# Designing a minibinder for integration host factor subunit beta

The target is bacterial integration host factor subunit beta.

Target sequence: MTKSDLIEQLAASRMHMPAKDVEAAIKEILEQMASTLQNGDRIEIRGFGSFSLHYRAPRVGRNPKTGDKVELTGKYVPHFKPGKELRERVNIAE

Starting binder sequence: MSEKEKKKLEELEVDLAFALFTLDIAADEKEEARKEYEEWMKKLGEIDEEPEKEYKEFMKQKEEIEKEYIKLARELIKEIEELLKKQ

The predicted pose of the binder on its target:
Amino acid sequence: MTKSDLIEQLAASRMHMPAKDVEAAIKEILEQMASTLQNGDRIEIRGFGSFSLHYRAPRVGRNPKTGDKVELTGKYVPHFKPGKELRERVNIAE
Amino acid sequence: MSEKEKKKLEELEVDLAFALFTLDIAADEKEEARKEYEEWMKKLGEIDEEPEKEYKEFMKQKEEIEKEYIKLARELIKEIEELLKKQ
């Protein structure tokens, strides 16, 4: 995951940023979050959820036709666990 | 802009950043799960029912998160635009 990947995802979803000053502030926050996660630290945001790196363990199995052993290597992957209260925190006066 | 409005704007910016980061992480989780599932299928030569079921449930969960947080992000953008009185 990179900052460029995030920007491309925003463009693909057709979300337009409101203003340059707002966009810059958001980019700075995202950079801090990405750096924190890359250092292996957990990000926990009350009412929103948490972000962490999970170790995906190796998998071992056998091909049912040949009996040959098959393996998948382990690695760290990003993970988000959602909270349930974010909508109540965002006041929707409309 | 008043101090009250500046504080509200900052809160909205933080919430929007969190929503956007959530979407990016969900997309990464889906892509990694897809790669793992496809690699497993190639190595086995057939689809094992248990990995397929786990994969489908995982993808469904992440797609629901994406749907919810895209909607939230759009609402936050509208709130910020209204606060800035921008067209």

Every structure and outcome here comes from computational prediction, not from laboratory measurement.

## The binder's two helices near target F80

What happens when the binder's first helix takes T22->W, D28->V and E29->Y?

Prediction: A large loss. Originally, T22 rests against target F51 and F80, D28 touches target M1, and E29 hydrogen-bonds to target H79. The new design cannot be placed reliably. Two added aromatic rings may crowd this surface, but no single substitution can be blamed.

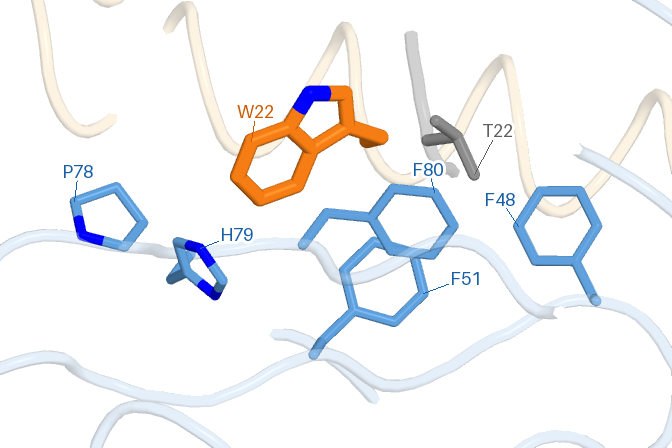
T22->W near target F48, F51 and F80, with the old side chain gray, the new one orange and target residues blue. Dashes in these pictures mark polar contacts in a single prediction; only those that persist from model to model count as bonds in the text.

How does Y69->W, in helix 2, compare with the starting design?

Prediction: It is a much poorer predicted binder. Tryptophan keeps tyrosine's contacts with target F80 and L86 and adds I92, but loses the hydrogen bond to the target's F48 backbone. Binder I25 and E29 also lose contacts around target H79, suggesting that the larger ring disturbs nearby packing.

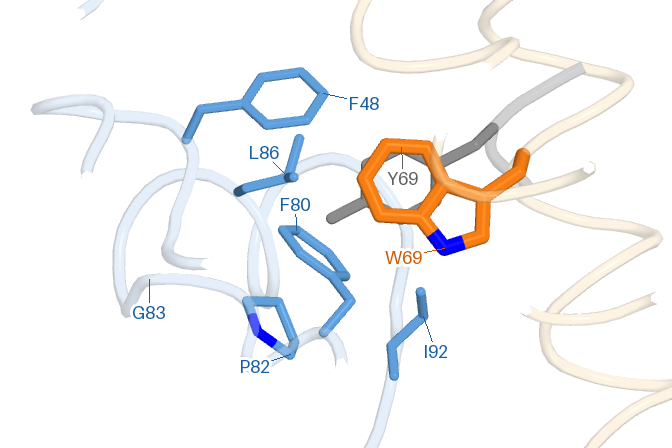
Y69->W among target F48, F80, L86 and I92.

## Along helix 1

What does reversing a charge with E10->K do?

Prediction: Predicted binding is essentially unchanged. Neither side chain touches the target consistently, which probably explains the tolerance. The starting sequence remains the working design.

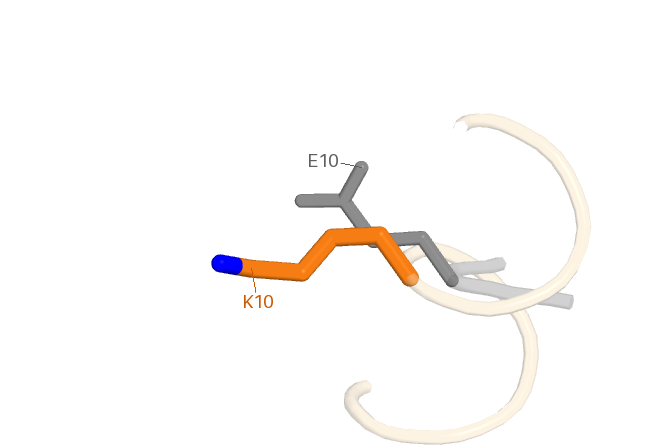
E10->K, with no target residue near enough to draw.

How do E13->I, A17->S and K43->R fare together?

Prediction: Predicted affinity is higher, and this becomes the working design. Where glutamate touched only target V22, isoleucine also reaches L10, plausibly a better match for these nonpolar residues. S17 keeps target I29 but gives up L30. R43 retains target V70 and adds L72, while losing a backbone hydrogen bond to N63. Binder D15 also gains a salt bridge to target K3. The credit belongs to the three substitutions as a group.

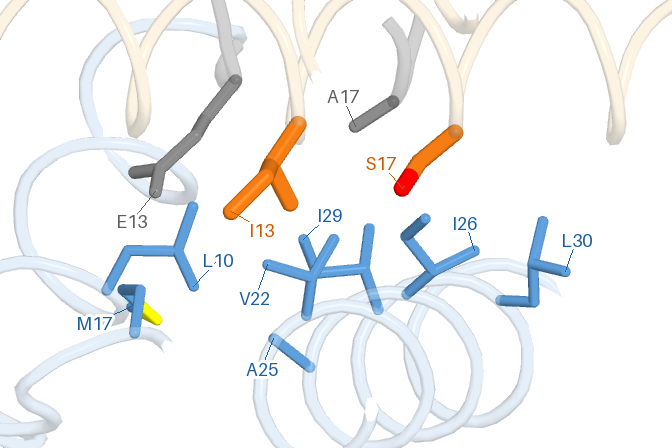
E13->I and A17->S near target L10, V22, I29 and L30.

What follows from L9->V, S17->I and E29->M?

Prediction: Predicted binding is sharply reduced. The binder shifts, V9 loses leucine's contact with target M17, and binder I13 leaves target L10 and V22. I17 still touches target I29. Methionine at 29 reaches target P78 but cannot replace glutamate's hydrogen bond to H79. Any of these changes could contribute.

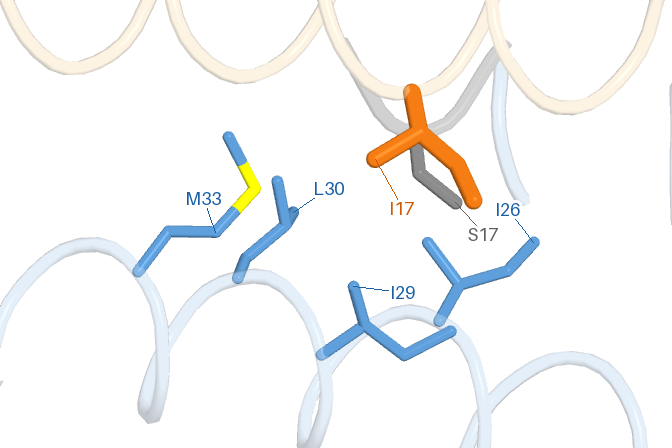
S17->I beside target I26, I29, L30 and M33.

What about K8->R with W40->M?

Prediction: A predicted gain, and both substitutions enter the working design. Position 8 has no lasting target contact either way. M40 gives up tryptophan's contacts with target R59 and V60, keeps G61 and L72, and adds V70. Binder L44 now meets target D68 and K69 and makes a backbone hydrogen bond to N63. Flexible methionine may let this region settle closer, though it is not tested alone.

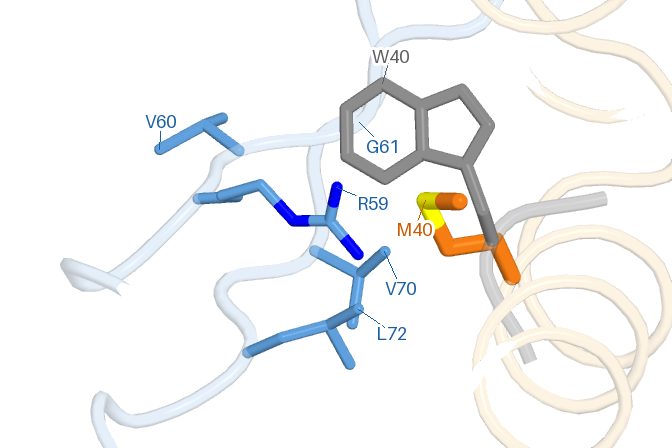
W40->M near target R59, G61, V70 and L72.

What is the effect of swapping acid for amide with E29->Q?

Prediction: The design is inferior by the score. Glutamine hydrogen-bonds to the target's P78 backbone instead of H79, and binder I25 loses target H79 and F80. The carboxylate seems better suited to holding the histidine, and E29 stays.

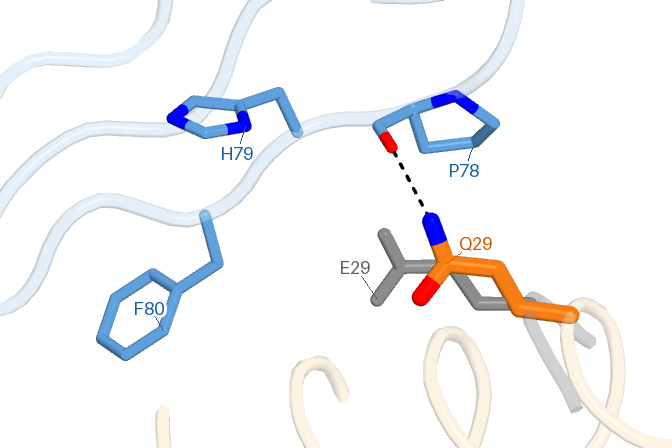
E29->Q beside target P78, H79 and F80.

How does the interface respond to F21->E and I25->V?

Prediction: Predicted affinity is far lower. No dependable bound arrangement emerges. In the working design, F21 lies against target L30, M33, A34, L37 and F51, while I25 spans target F51 and P78 through F80. Burying a charge in that hydrophobic patch is the likely problem, although shortening I25 may add to it.

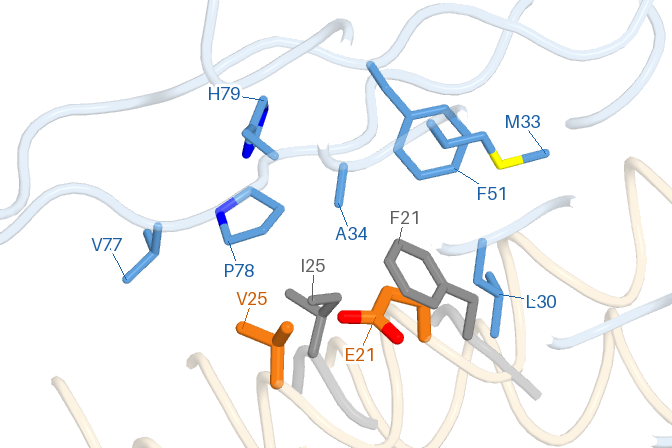
F21->E and I25->V near target L30, M33, F51 and P78.

## Across both helices

What does E75->D do in helix 2?

Prediction: Predicted binding stays about level. Neither acid makes a consistent target contact, so side-chain length seems unimportant here. The working design keeps E75.

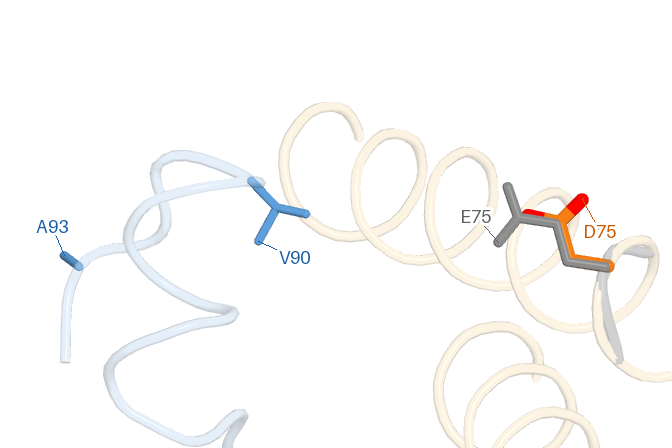
E75->D with target V90 and A93.

What comes of pairing L16->V with Y69->F?

Prediction: There is no clear predicted gain or loss, and neither is kept. V16 only grazes target I26, which leucine packed against. F69 retains target F48, F80 and L86 without tyrosine's hydrogen bond. The hydroxyl therefore looks dispensable, and tryptophan's earlier loss more likely reflects its bulk.

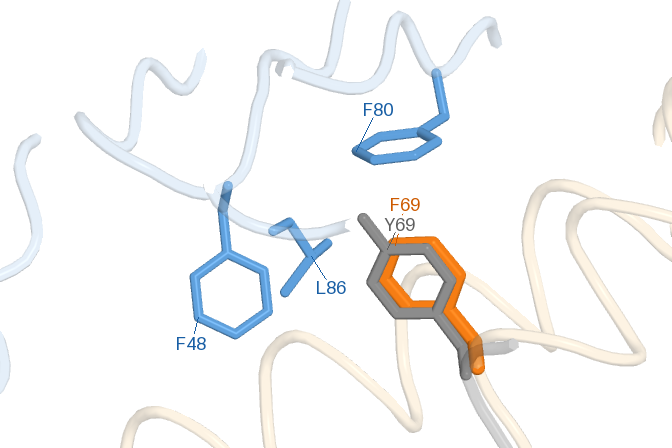
Y69->F among target F48, F80 and L86.

How do I13->L and R43->V compare with the working design?

Prediction: They make a poorer predicted binder. L13 keeps target V22 but trades L10 for I26. V43 keeps target V70 and takes up contacts with N63, D68 and K69, just as binder L44 loses them. The contacts are largely redistributed, and they do not reveal which substitution is responsible.

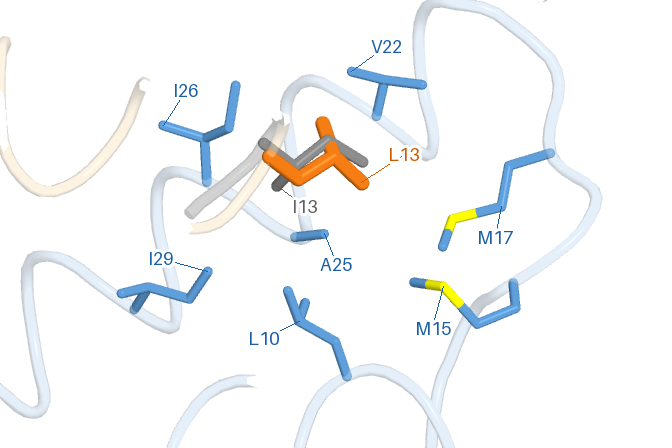
I13->L near target L10, V22 and I26.

What happens when E29->D shortens the acid in helix 1?

Prediction: A large predicted loss. Aspartate merely brushes target P78 and makes no hydrogen bond to H79, while binder I25 again loses target H79 and F80. Taken with the glutamine design, this suggests that position 29 needs both glutamate's charge and its reach.

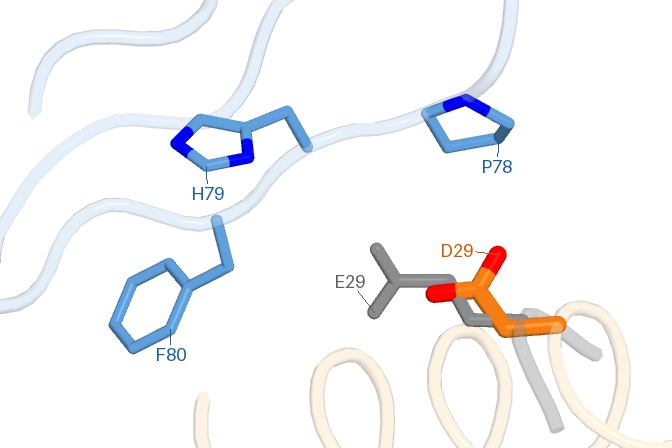
E29->D beside target P78, H79 and F80.

And K62->M, in helix 2?

Prediction: The design is far inferior by the score. Lysine has only a marginal contact with target H79 and F80, and methionine has no steady one, so direct contacts hardly explain the result. The effect may be indirect: binder E29 exchanges its hydrogen bond to target H79 for one to the F80 backbone, and binder F18 loses target K3 and L6.

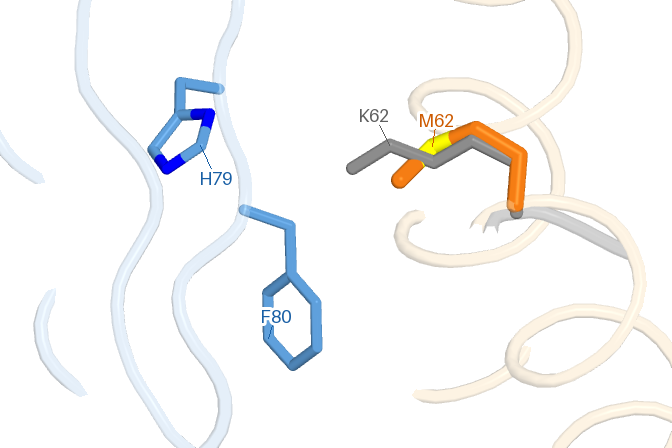
K62->M near target H79 and F80.

## Around target M33 and F51

What do F21->R, M40->L and the loop substitution D48->V do together?

Prediction: Predicted binding is greatly reduced. The complex is too uncertain to assign new contacts. The substitutions put a charge in place of F21's hydrophobic ring, alter the side chain against target V70 and L72, and remove the acid that pairs with target R62. Their separate costs are unknown.

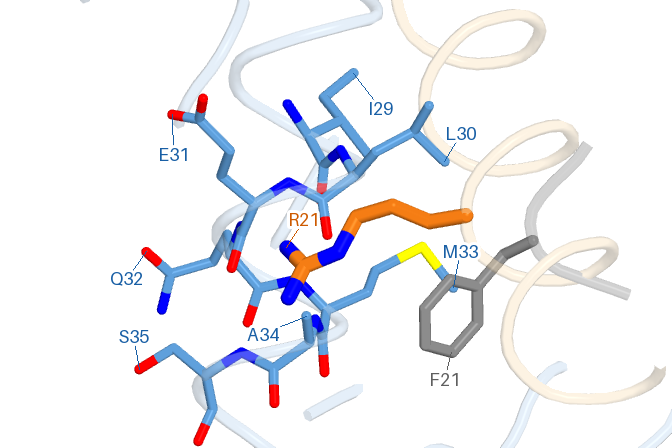
F21->R, laid onto the working design's pose, near target L30, M33 and A34.

What about A19->W with F21->L?

Prediction: This is a far poorer predicted binder. Tryptophan packs against target F48 and L86, where alanine scarcely reached F48, but binder Y69 and L72 lose target F48. Leucine keeps only M33 and F51 of phenylalanine's target partners. Crowding at 19, an underfilled patch at 21, or both could be responsible.

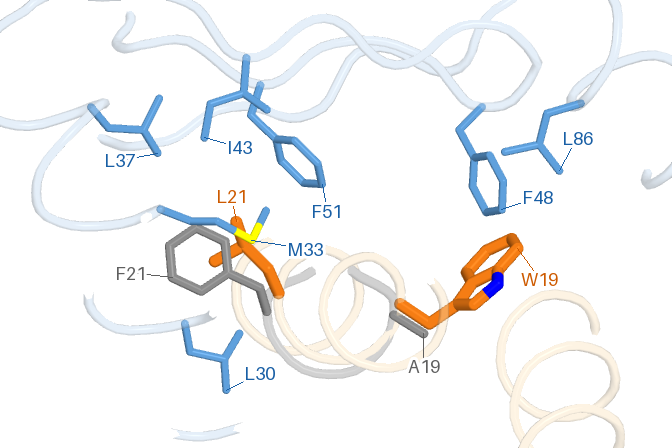
A19->W and F21->L near target M33, F48, F51 and L86.

How does the design fare with F18->I and E79->D?

Prediction: Predicted affinity is about the same, and the working design stands. I18 keeps target M33, I45 and F48, trading K3 and L6 for F51. Position 79 stays clear of the target. A nonpolar side chain without a ring appears sufficient at 18.

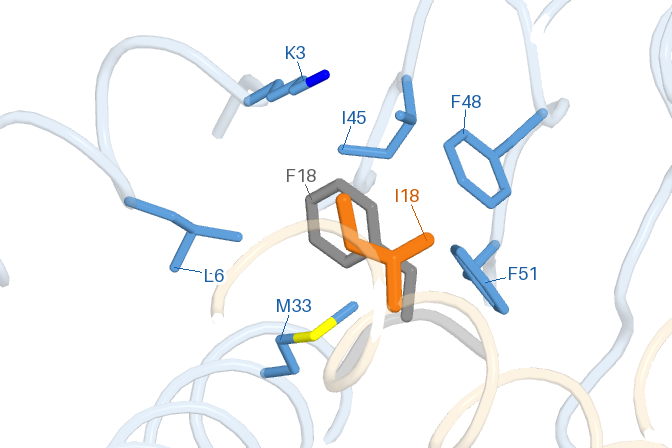
F18->I among target M33, I45, F48 and F51.

## The helices and loops

What does I65->S do in helix 2?

Prediction: Predicted binding is improved, and S65 joins the working design. Serine gives up isoleucine's packing on target F80 and P82 and only skims I92. Meanwhile, binder T22 gains target F48 and binder E68 gains target I92, though other contacts disappear. A smaller side chain may let the helices seat better, but the contacts leave the cause uncertain.

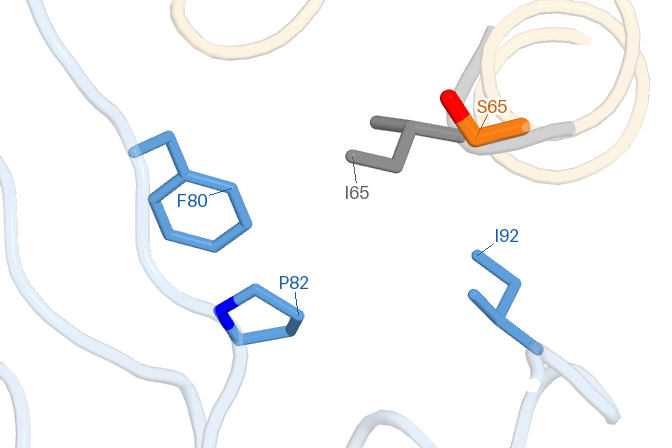
I65->S near target F80, P82 and I92.

What results from I25->Q with Q87->V at the binder's C-terminus?

Prediction: Predicted affinity is much lower. No convincing pose is found. Q87 had no regular target contact, whereas I25 packed against target F51, P78 and H79. A polar amide in that packed site is the likelier cause, though it is not isolated.

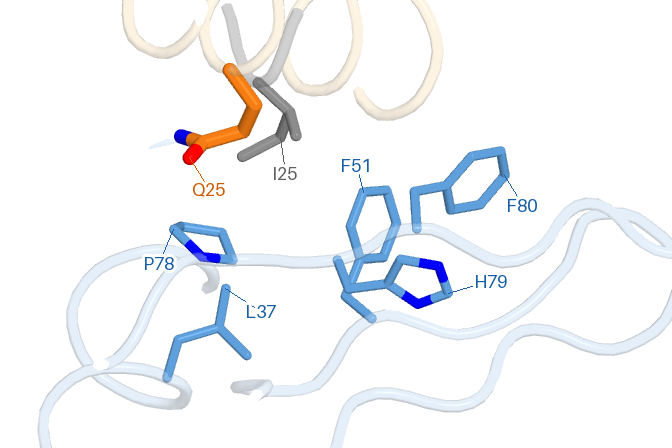
I25->Q near target F51, P78, H79 and F80.

What does E46->S do in the loop between the helices?

Prediction: Predicted binding hardly changes, and E46 is retained. Serine loses the salt bridge to target K65 and only lightly touches target R62, N63 and P64. That bridge, probably exposed to water, seems to contribute little.

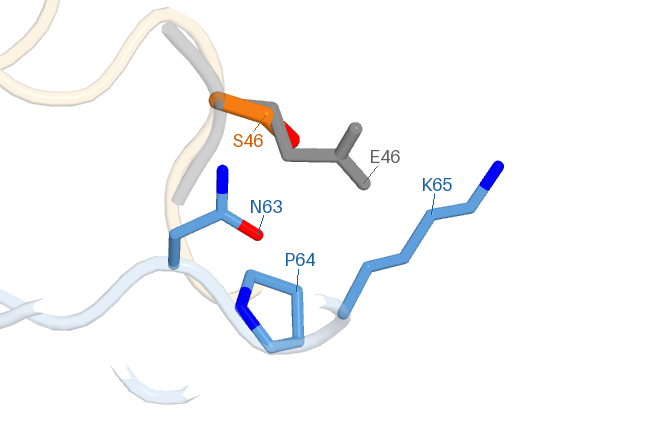
E46->S beside target N63, P64 and K65.

## What this target wants

The best design carries K8->R, E13->I, A17->S, W40->M, K43->R and I65->S. It is a far better predicted binder than the start, with a confidently modelled interface.

Its sequence: MSEKEKKRLEELIVDLSFALFTLDIAADEKEEARKEYEEMMKRLGEIDEEPEKEYKEFMKQKEESEKEYIKLARELIKEIEELLKKQ

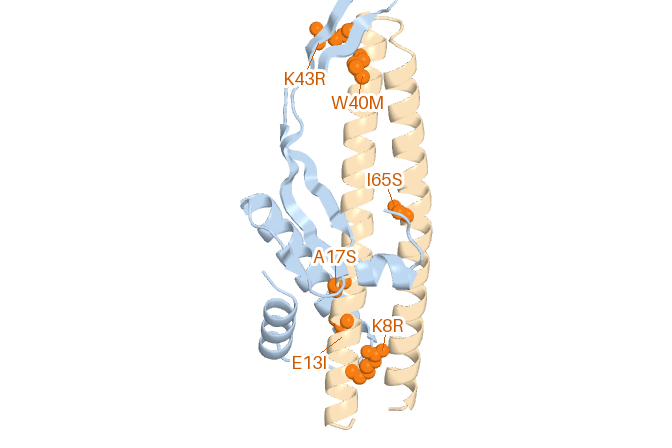
The final complex, with the target pale blue, the binder pale orange and the substituted side chains as orange spheres.

The predictions favor a hydrophobic center on helix 1: F21 against the target patch around M33 and F51, I25 against target F51 and P78, and phenylalanine or isoleucine at 18. Every design replacing F21 or I25 suffers a large predicted loss, although always alongside other substitutions. Beside this center, they favor glutamate at 29 to hydrogen-bond with target H79.

On helix 2, they favor tyrosine or phenylalanine at 69 against target F80 and L86, a small serine at 65, and keeping K62. Toward the ends of helix 1, they favor I13 against target L10 and V22 and M40 against target V70 and L72, each supported only in combination. Binder positions 10, 46, 75 and 79 tolerate the substitutions tried.

The predictions argue against charged or polar side chains at 21 and 25, a shorter or neutral residue at 29, and tryptophan at 69, and possibly at 19 and 22.